The target was the spore coat protein of Paenibacillus sp. Soil787.

Target sequence: MSQQSLAIHEALELHELLSAKTVCLTEAKAREKLVQDPQLKALIQQDIQNSTQAVKGIQGVLSQVANMTL

Starting minibinder sequence: DLERAIKKLMERVEKRKSSSSSSLINKFAKEDFDQSLKMLSYLKEKKDSDGDISDDDYLVYELVKFKLRAMAKLLKKHEERRERERREEER

Modelled complex:
Amino acid sequence: MSQQSLAIHEALELHELLSAKTVCLTEAKAREKLVQDPQLKALIQQDIQNSTQAVKGIQGVLSQVANMTL
Amino acid sequence: DLERAIKKLMERVEKRKSSSSSSLINKFAKEDFDQSLKMLSYLKEKKDSDGDISDDDYLVYELVKFKLRAMAKLLKKHEERRERERREEER
Repeated sequence: MSQQSLAIHEALELHELLSAKTVCLTEAKAREKLVQDPQLKALIQQDIQNSTQAVKGIQGVLSQVANMTL
Repeated sequence: DLERAIKKLMERVEKRKSSSSSSLINKFAKEDFDQSLKMLSYLKEKKDSDGDISDDDYLVYELVKFKLRAMAKLLKKHEERRERERREEER
């Protein structure tokens, strides 16, 4: 399978996704500390783990595109 | 309703497999979507069962709805762009 490259509009869409997920991650961390329901708290903790990995993955892809554009 | 619409959108996206960065967008959206639906379902059941939820729980409910709507909008925008590109390539 050939390696992927990103069109400019795809990079912009990933940047929009990254921005939204970063805001939501910050909000989730704040809510996790205040929520007292242990089942909801556990679900928020899972969301934080998943979102942290997604943010890192999106950042990695965008960094690769920046390195390849020269 | 919102949950059903998002589930149908994700099913369509999974069936249309893509070999470009749209697969990455779909992967990240699906993971966030699945987790957000779990939280939404839990909070809806709690609200229906208890008749109310705490203010802190309610703020999570609103955050989850916002995330689902934002993600669906991004996926639809991306899918529409892909459709336009396919039509332009069909000459």

All structures and effects reported here were computed predictions, not measurements.

## Round 1: D32N, L43F, F66Q

Together, D32N, L43F and F66Q were predicted to destabilize the complex severely. On binder helix 2, D32 had formed a salt bridge with target K21, despite lying near the like-charged target D47; neutral N32 kept only a hydrogen bond to K21. F43 lost the leucine's contact with target L40, and helix 3 position 66 had no stable contact before or after. Either loss could have contributed.

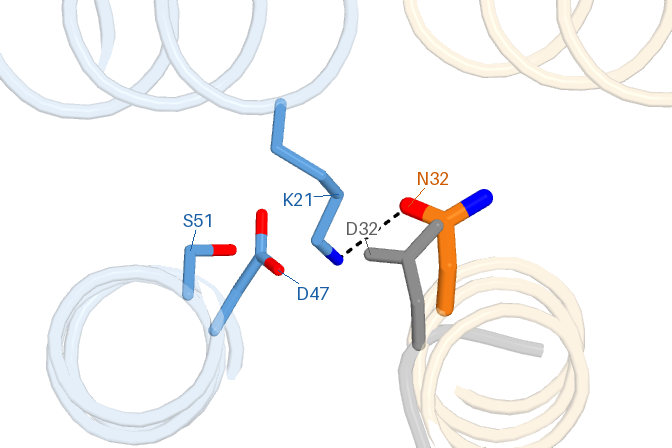
D32N near target K21, D47 and S51, with the old side chain in gray, the new one in orange and target residues in blue. The close-ups each come from a single predicted structure, whose polar contacts are dashed; some don't hold up in repeat predictions, and the text doesn't count them.

## Round 2: F28L, D32L

The pair F28L and D32L ranked far worse than the starting design. The complex could not be modelled reliably, leaving the new contacts unknown. The mutations removed the helix 2 ring that had rested against target A54, G57 and I58, along with the charge that had paired with target K21.

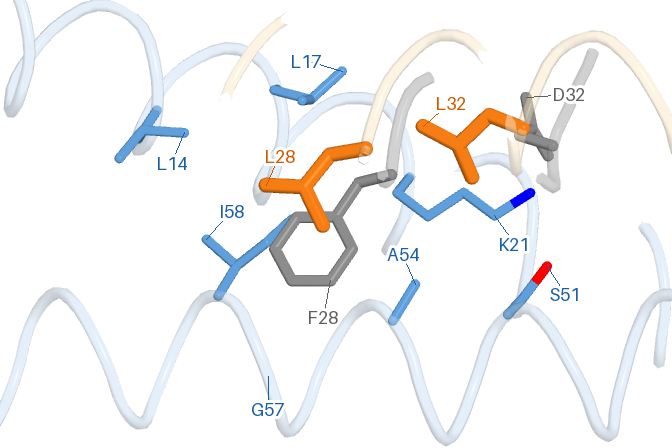
F28L and D32L among target L14, L17, K21, A54 and I58.

## Round 3: S23Q

S23Q left predicted binding essentially unchanged and was not kept. Neither serine nor glutamine at this helix 2 position made lasting contact with the target, which probably explained the indifference.

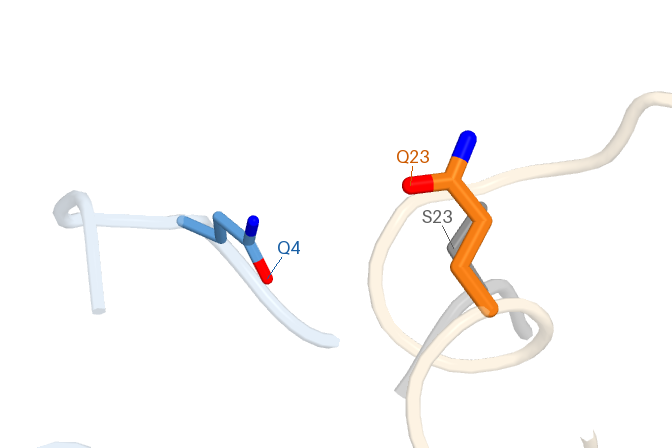
S23Q beside target Q4.

## Round 4: S21A, Q35V, Y42W

With S21A, Q35V and Y42W, all on helix 2, the design underperformed in silico. A21 lost the serine's hydrogen bond to target E10. V35 still touched target D47 but could not replace the glutamine's bond to the backbone of target L43. W42 kept the tyrosine's hydrogen bond to target Q39 but not that to D37. The combined loss of polar contacts was a plausible cause.

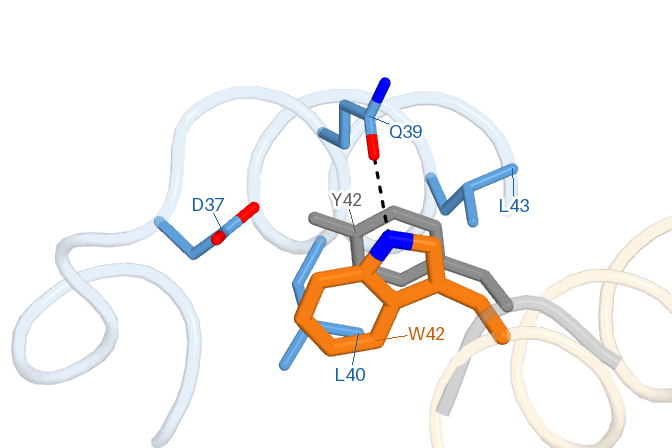
Y42W with target D37, Q39, L40 and L43.

## Round 5: S20Y, I25F, V60K

S20Y, I25F and V60K were jointly predicted to impair binding. On helix 2, Y20 gained contact with target L6 and E10, while position 25 switched from target L14 to L17. On helix 3, V60 had nestled against target R31, L40 and I44, but K60 reached only L40. A positive charge may have suited this largely hydrophobic patch beside an arginine poorly, though it was not tested alone.

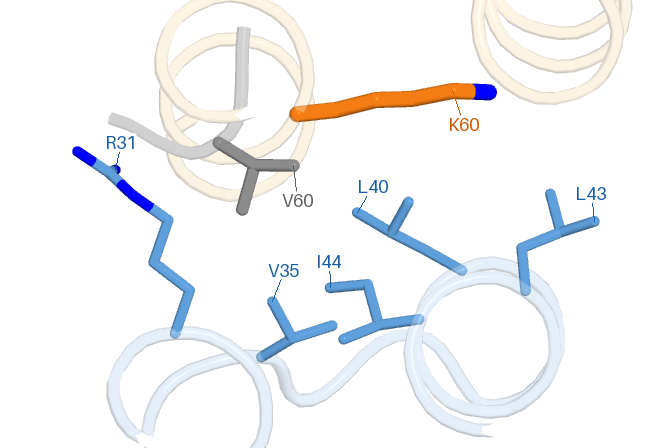
V60K among target R31, V35, L40, L43 and I44.

## Round 6: D32G, L43I, L74G

Combining D32G, L43I and L74G gave what was expected to be a much weaker binder. No trustworthy binding arrangement emerged. The glycines removed the salt bridge to target K21 and the helix 3 leucine lying against target E16 and L17, and may also have loosened both helices. Every replacement of binder D32 had now accompanied a large decline, always alongside other mutations.

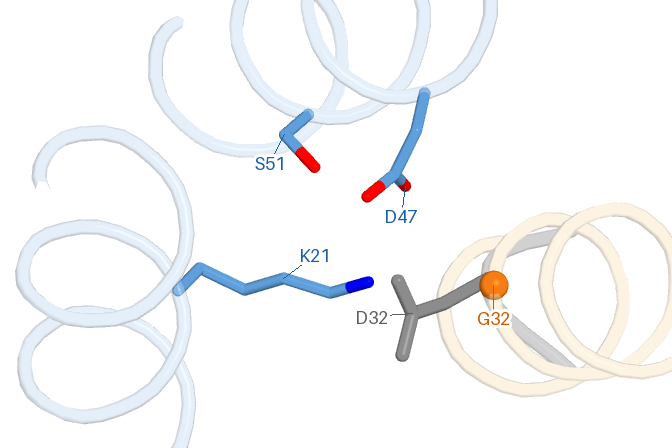
D32G near target K21, D47 and S51.

## Round 7: S20L, Q35A, K67N

The design carrying S20L, Q35A and K67N ranked level with the start and was set aside. L20 only grazed target V61, and A35 gave up the hydrogen bond to the backbone of target L43. On helix 3, N67 stayed against target C24 but traded the lysine's salt bridge with target D47 for a hydrogen bond to E27. The lost bonds were apparently dispensable here, or offset by new ones.

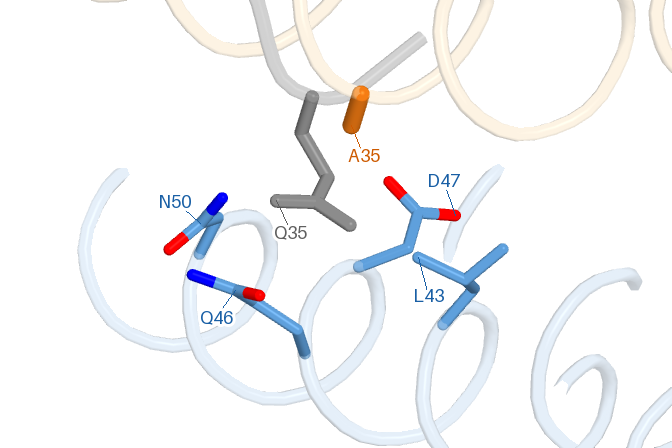
Q35A beside target L43, Q46, D47 and N50.

## Round 8: D56L

D56L was predicted to destabilize the complex. The helix 3 leucine kept the aspartate's contact with target L34 and added V35, but elsewhere binder D57 left target L40 and binder M39 left target I44. The local hydrophobic gain may have come at the expense of the surrounding fit.

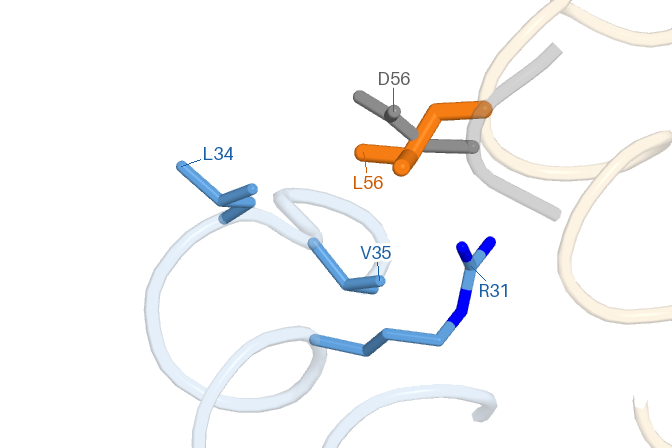
D56L next to target R31, L34 and V35.

## Round 9: L74V

L74V outperformed the starting design in silico and became the best design so far. The smaller helix 3 side chain held on to target L17 but no longer leaned on E16. Elsewhere, binder F28 shifted from target G57 to L17, binder D56 reached target V35, and the backbone of binder L59 bonded to target R31. Less bulk perhaps let the helices settle more closely.

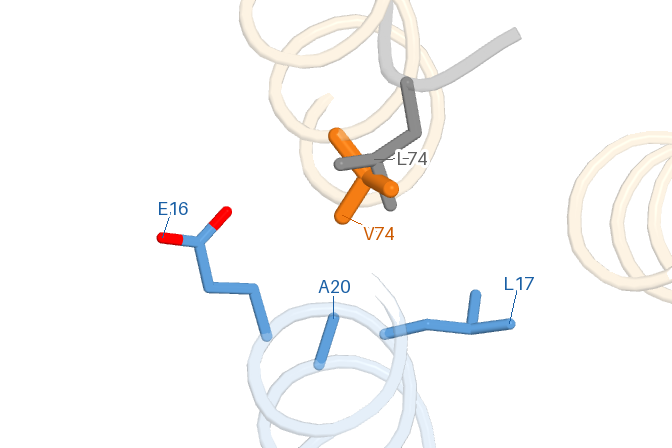
L74V facing target E16, L17 and A20.

## Round 10: Y42H, L59W, F66P

Y42H, L59W and F66P together ranked far below the best design so far. H42 preserved the tyrosine's contacts and added a hydrogen bond to target Q39. W59 touched target R31 but lost the backbone bond to it, along with target L34 and V35. F66 had by now been covering target V23, C24 and E27, whereas P66 met only C24. Proline may also have distorted helix 3, making that helix the likelier source of trouble.

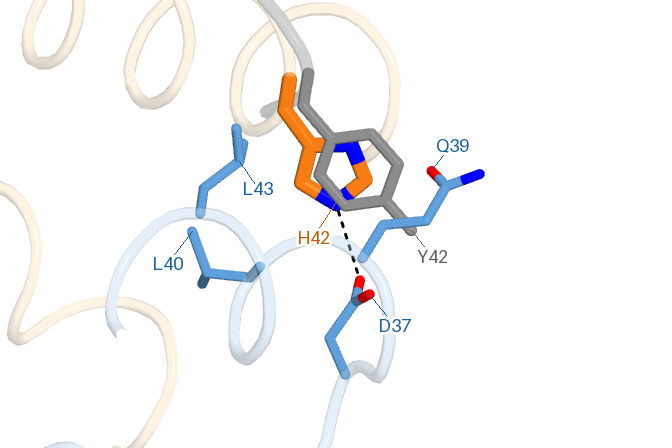
Y42H with target D37, Q39, L40 and L43.

## Round 11: Y42W

On its own, Y42W made no appreciable difference to predicted binding and was not adopted. Tryptophan remained against target Q39 and L43 but lost L40 and D37, including the hydrogen bond to D37. That bond was apparently not essential in this background.

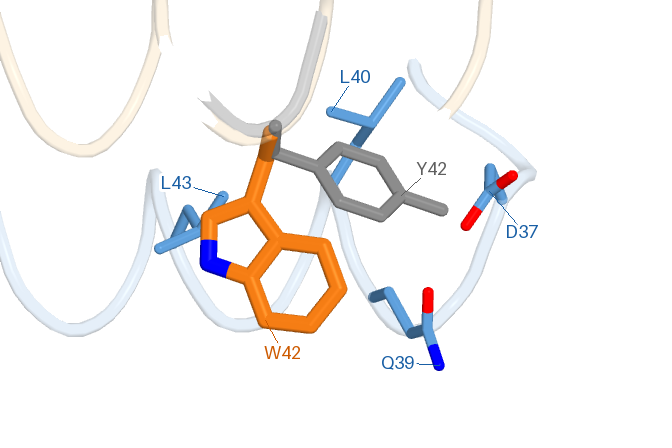
Y42W beside target D37, Q39, L40 and L43.

## Round 12: L43M

L43M performed on a par with the best design so far in silico, and leucine stayed. Both side chains touched target L40, suggesting that a flexible hydrophobic residue of similar size could do the same job.

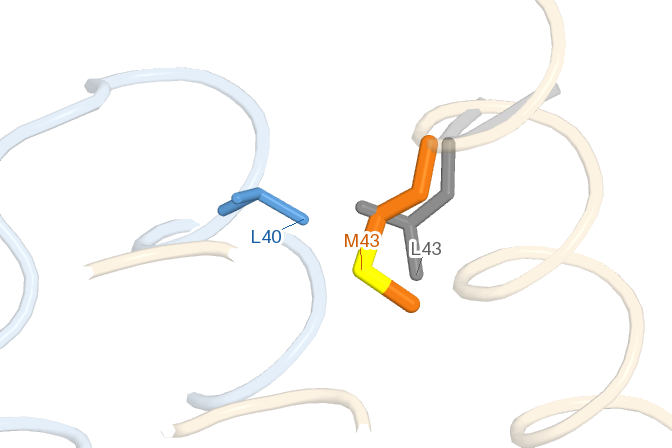
L43M against target L40.

## Round 13: S20Y, L59I

S20Y and L59I were predicted to improve binding, and both were carried forward. The serine had only brushed target L6 and E10, while the larger tyrosine lay against L6 and V61. I59 retained the backbone bond to target R31 and contact with V35, and leaned on R31 in place of L34. Added surface contact may have helped, but neither mutation was isolated, and S20Y had also been part of the decline in round 5.

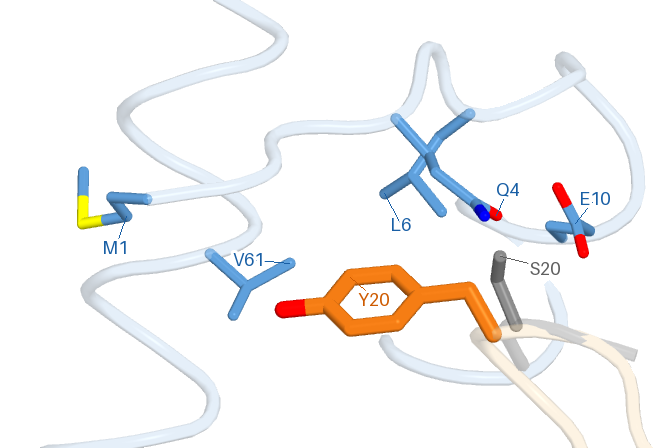
S20Y among target M1, Q4, L6, E10 and V61.

## Round 14: Y42W

Applied to the updated design, Y42W ranked worse. The ring still met target Q39, L40 and L43, but the hydrogen bond to target D37 disappeared. That loss had been harmless in round 11, so it could not alone explain the result. This time binder Y20 also came away from target L6 and V61, hinting at a wider shift in fit.

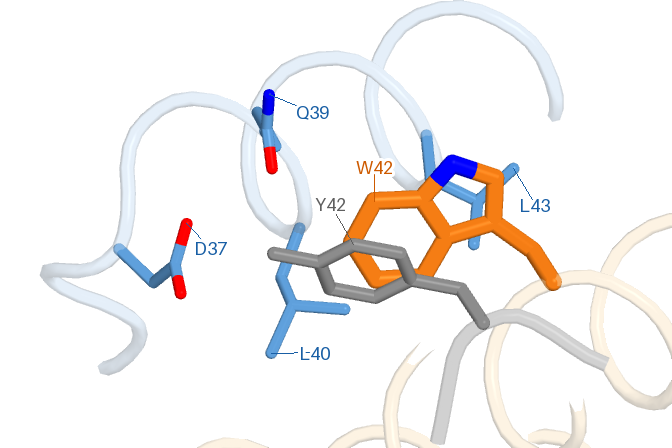
Y42W near target D37, Q39, L40 and L43.

## Round 15: S19R, M39A, K67N

S19R, M39A and K67N produced a design expected to bind more weakly. R19, in a binder loop, found no lasting partner. On helix 2, M39 had spanned target L43, I44 and D47, whereas alanine scarcely reached L43. N67 reduced the salt bridge with target D47 to a hydrogen bond. Since K67N had been tolerated in round 7, the missing methionine bulk was a likelier, though unproven, cause.

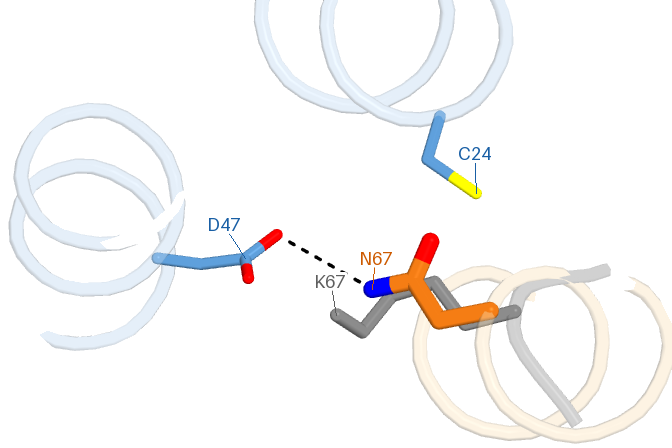
K67N with target C24 and D47.

## Round 16: F28Y, A29Y, A70R

F28Y, A29Y and A70R were predicted to stabilize the complex and were kept. Y28 retained target L17, A54 and I58, adding L14 and a backbone hydrogen bond to K21. Where A29 had made no stable contact, Y29 lay against target E13 and L17 and hydrogen-bonded to E13. On helix 3, R70 firmed up the alanine's glancing contact with target C24. Broader coverage probably helped, although the individual contributions were unresolved.

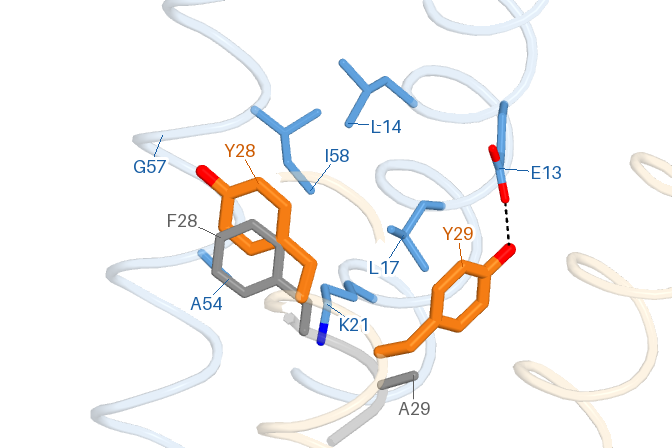
F28Y and A29Y among target E13, L14, L17, K21, A54 and I58.

## The best design and what the predictions favored

The best design overall carried S20Y, F28Y, A29Y, L59I, A70R and L74V. It ranked far better than the start, with a confidently predicted interface.

Final sequence: DLERAIKKLMERVEKRKSSYSSSLINKYYKEDFDQSLKMLSYLKEKKDSDGDISDDDYIVYELVKFKLRRMAKVLKKHEERRERERREEER

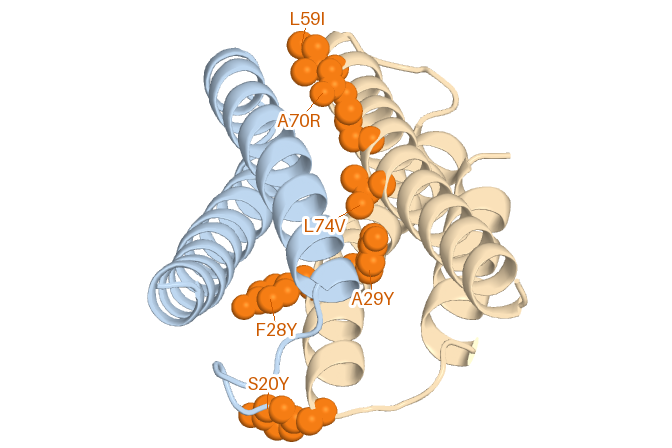
The final complex, with the target in pale blue, the binder in pale orange and side chains differing from the start as orange spheres.

The predictions favored hydrophobic coverage from binder helices 2 and 3. Around target L14, L17, A54 and I58, this meant aromatic rings at binder 28 and 29, with a compact valine at 74. Around target L40, L43 and I44, it meant methionine at binder 39, tyrosine at 42, leucine or methionine at 43, and valine at 60. Binder I59 and F66 covered target R31 and V35, and V23 and C24, respectively. Binder Y20 was less settled, ending against target M1.

Complementary polar groups accompanied this packing. Binder D32 paired with target K21, binder K46 and K67 with target D37 and D47, and binder R16 and K77 with target E13 and E16. Binder D56 bonded to the backbone of the target's Q36–D37 loop.

The clearest mutations to avoid were D56L and, depending on background, Y42W. On evidence from combinations only, the predictions also disfavored removing the charge at binder 32, shrinking 28 or 39, placing lysine at 60, and putting glycine or proline into the contacting helices.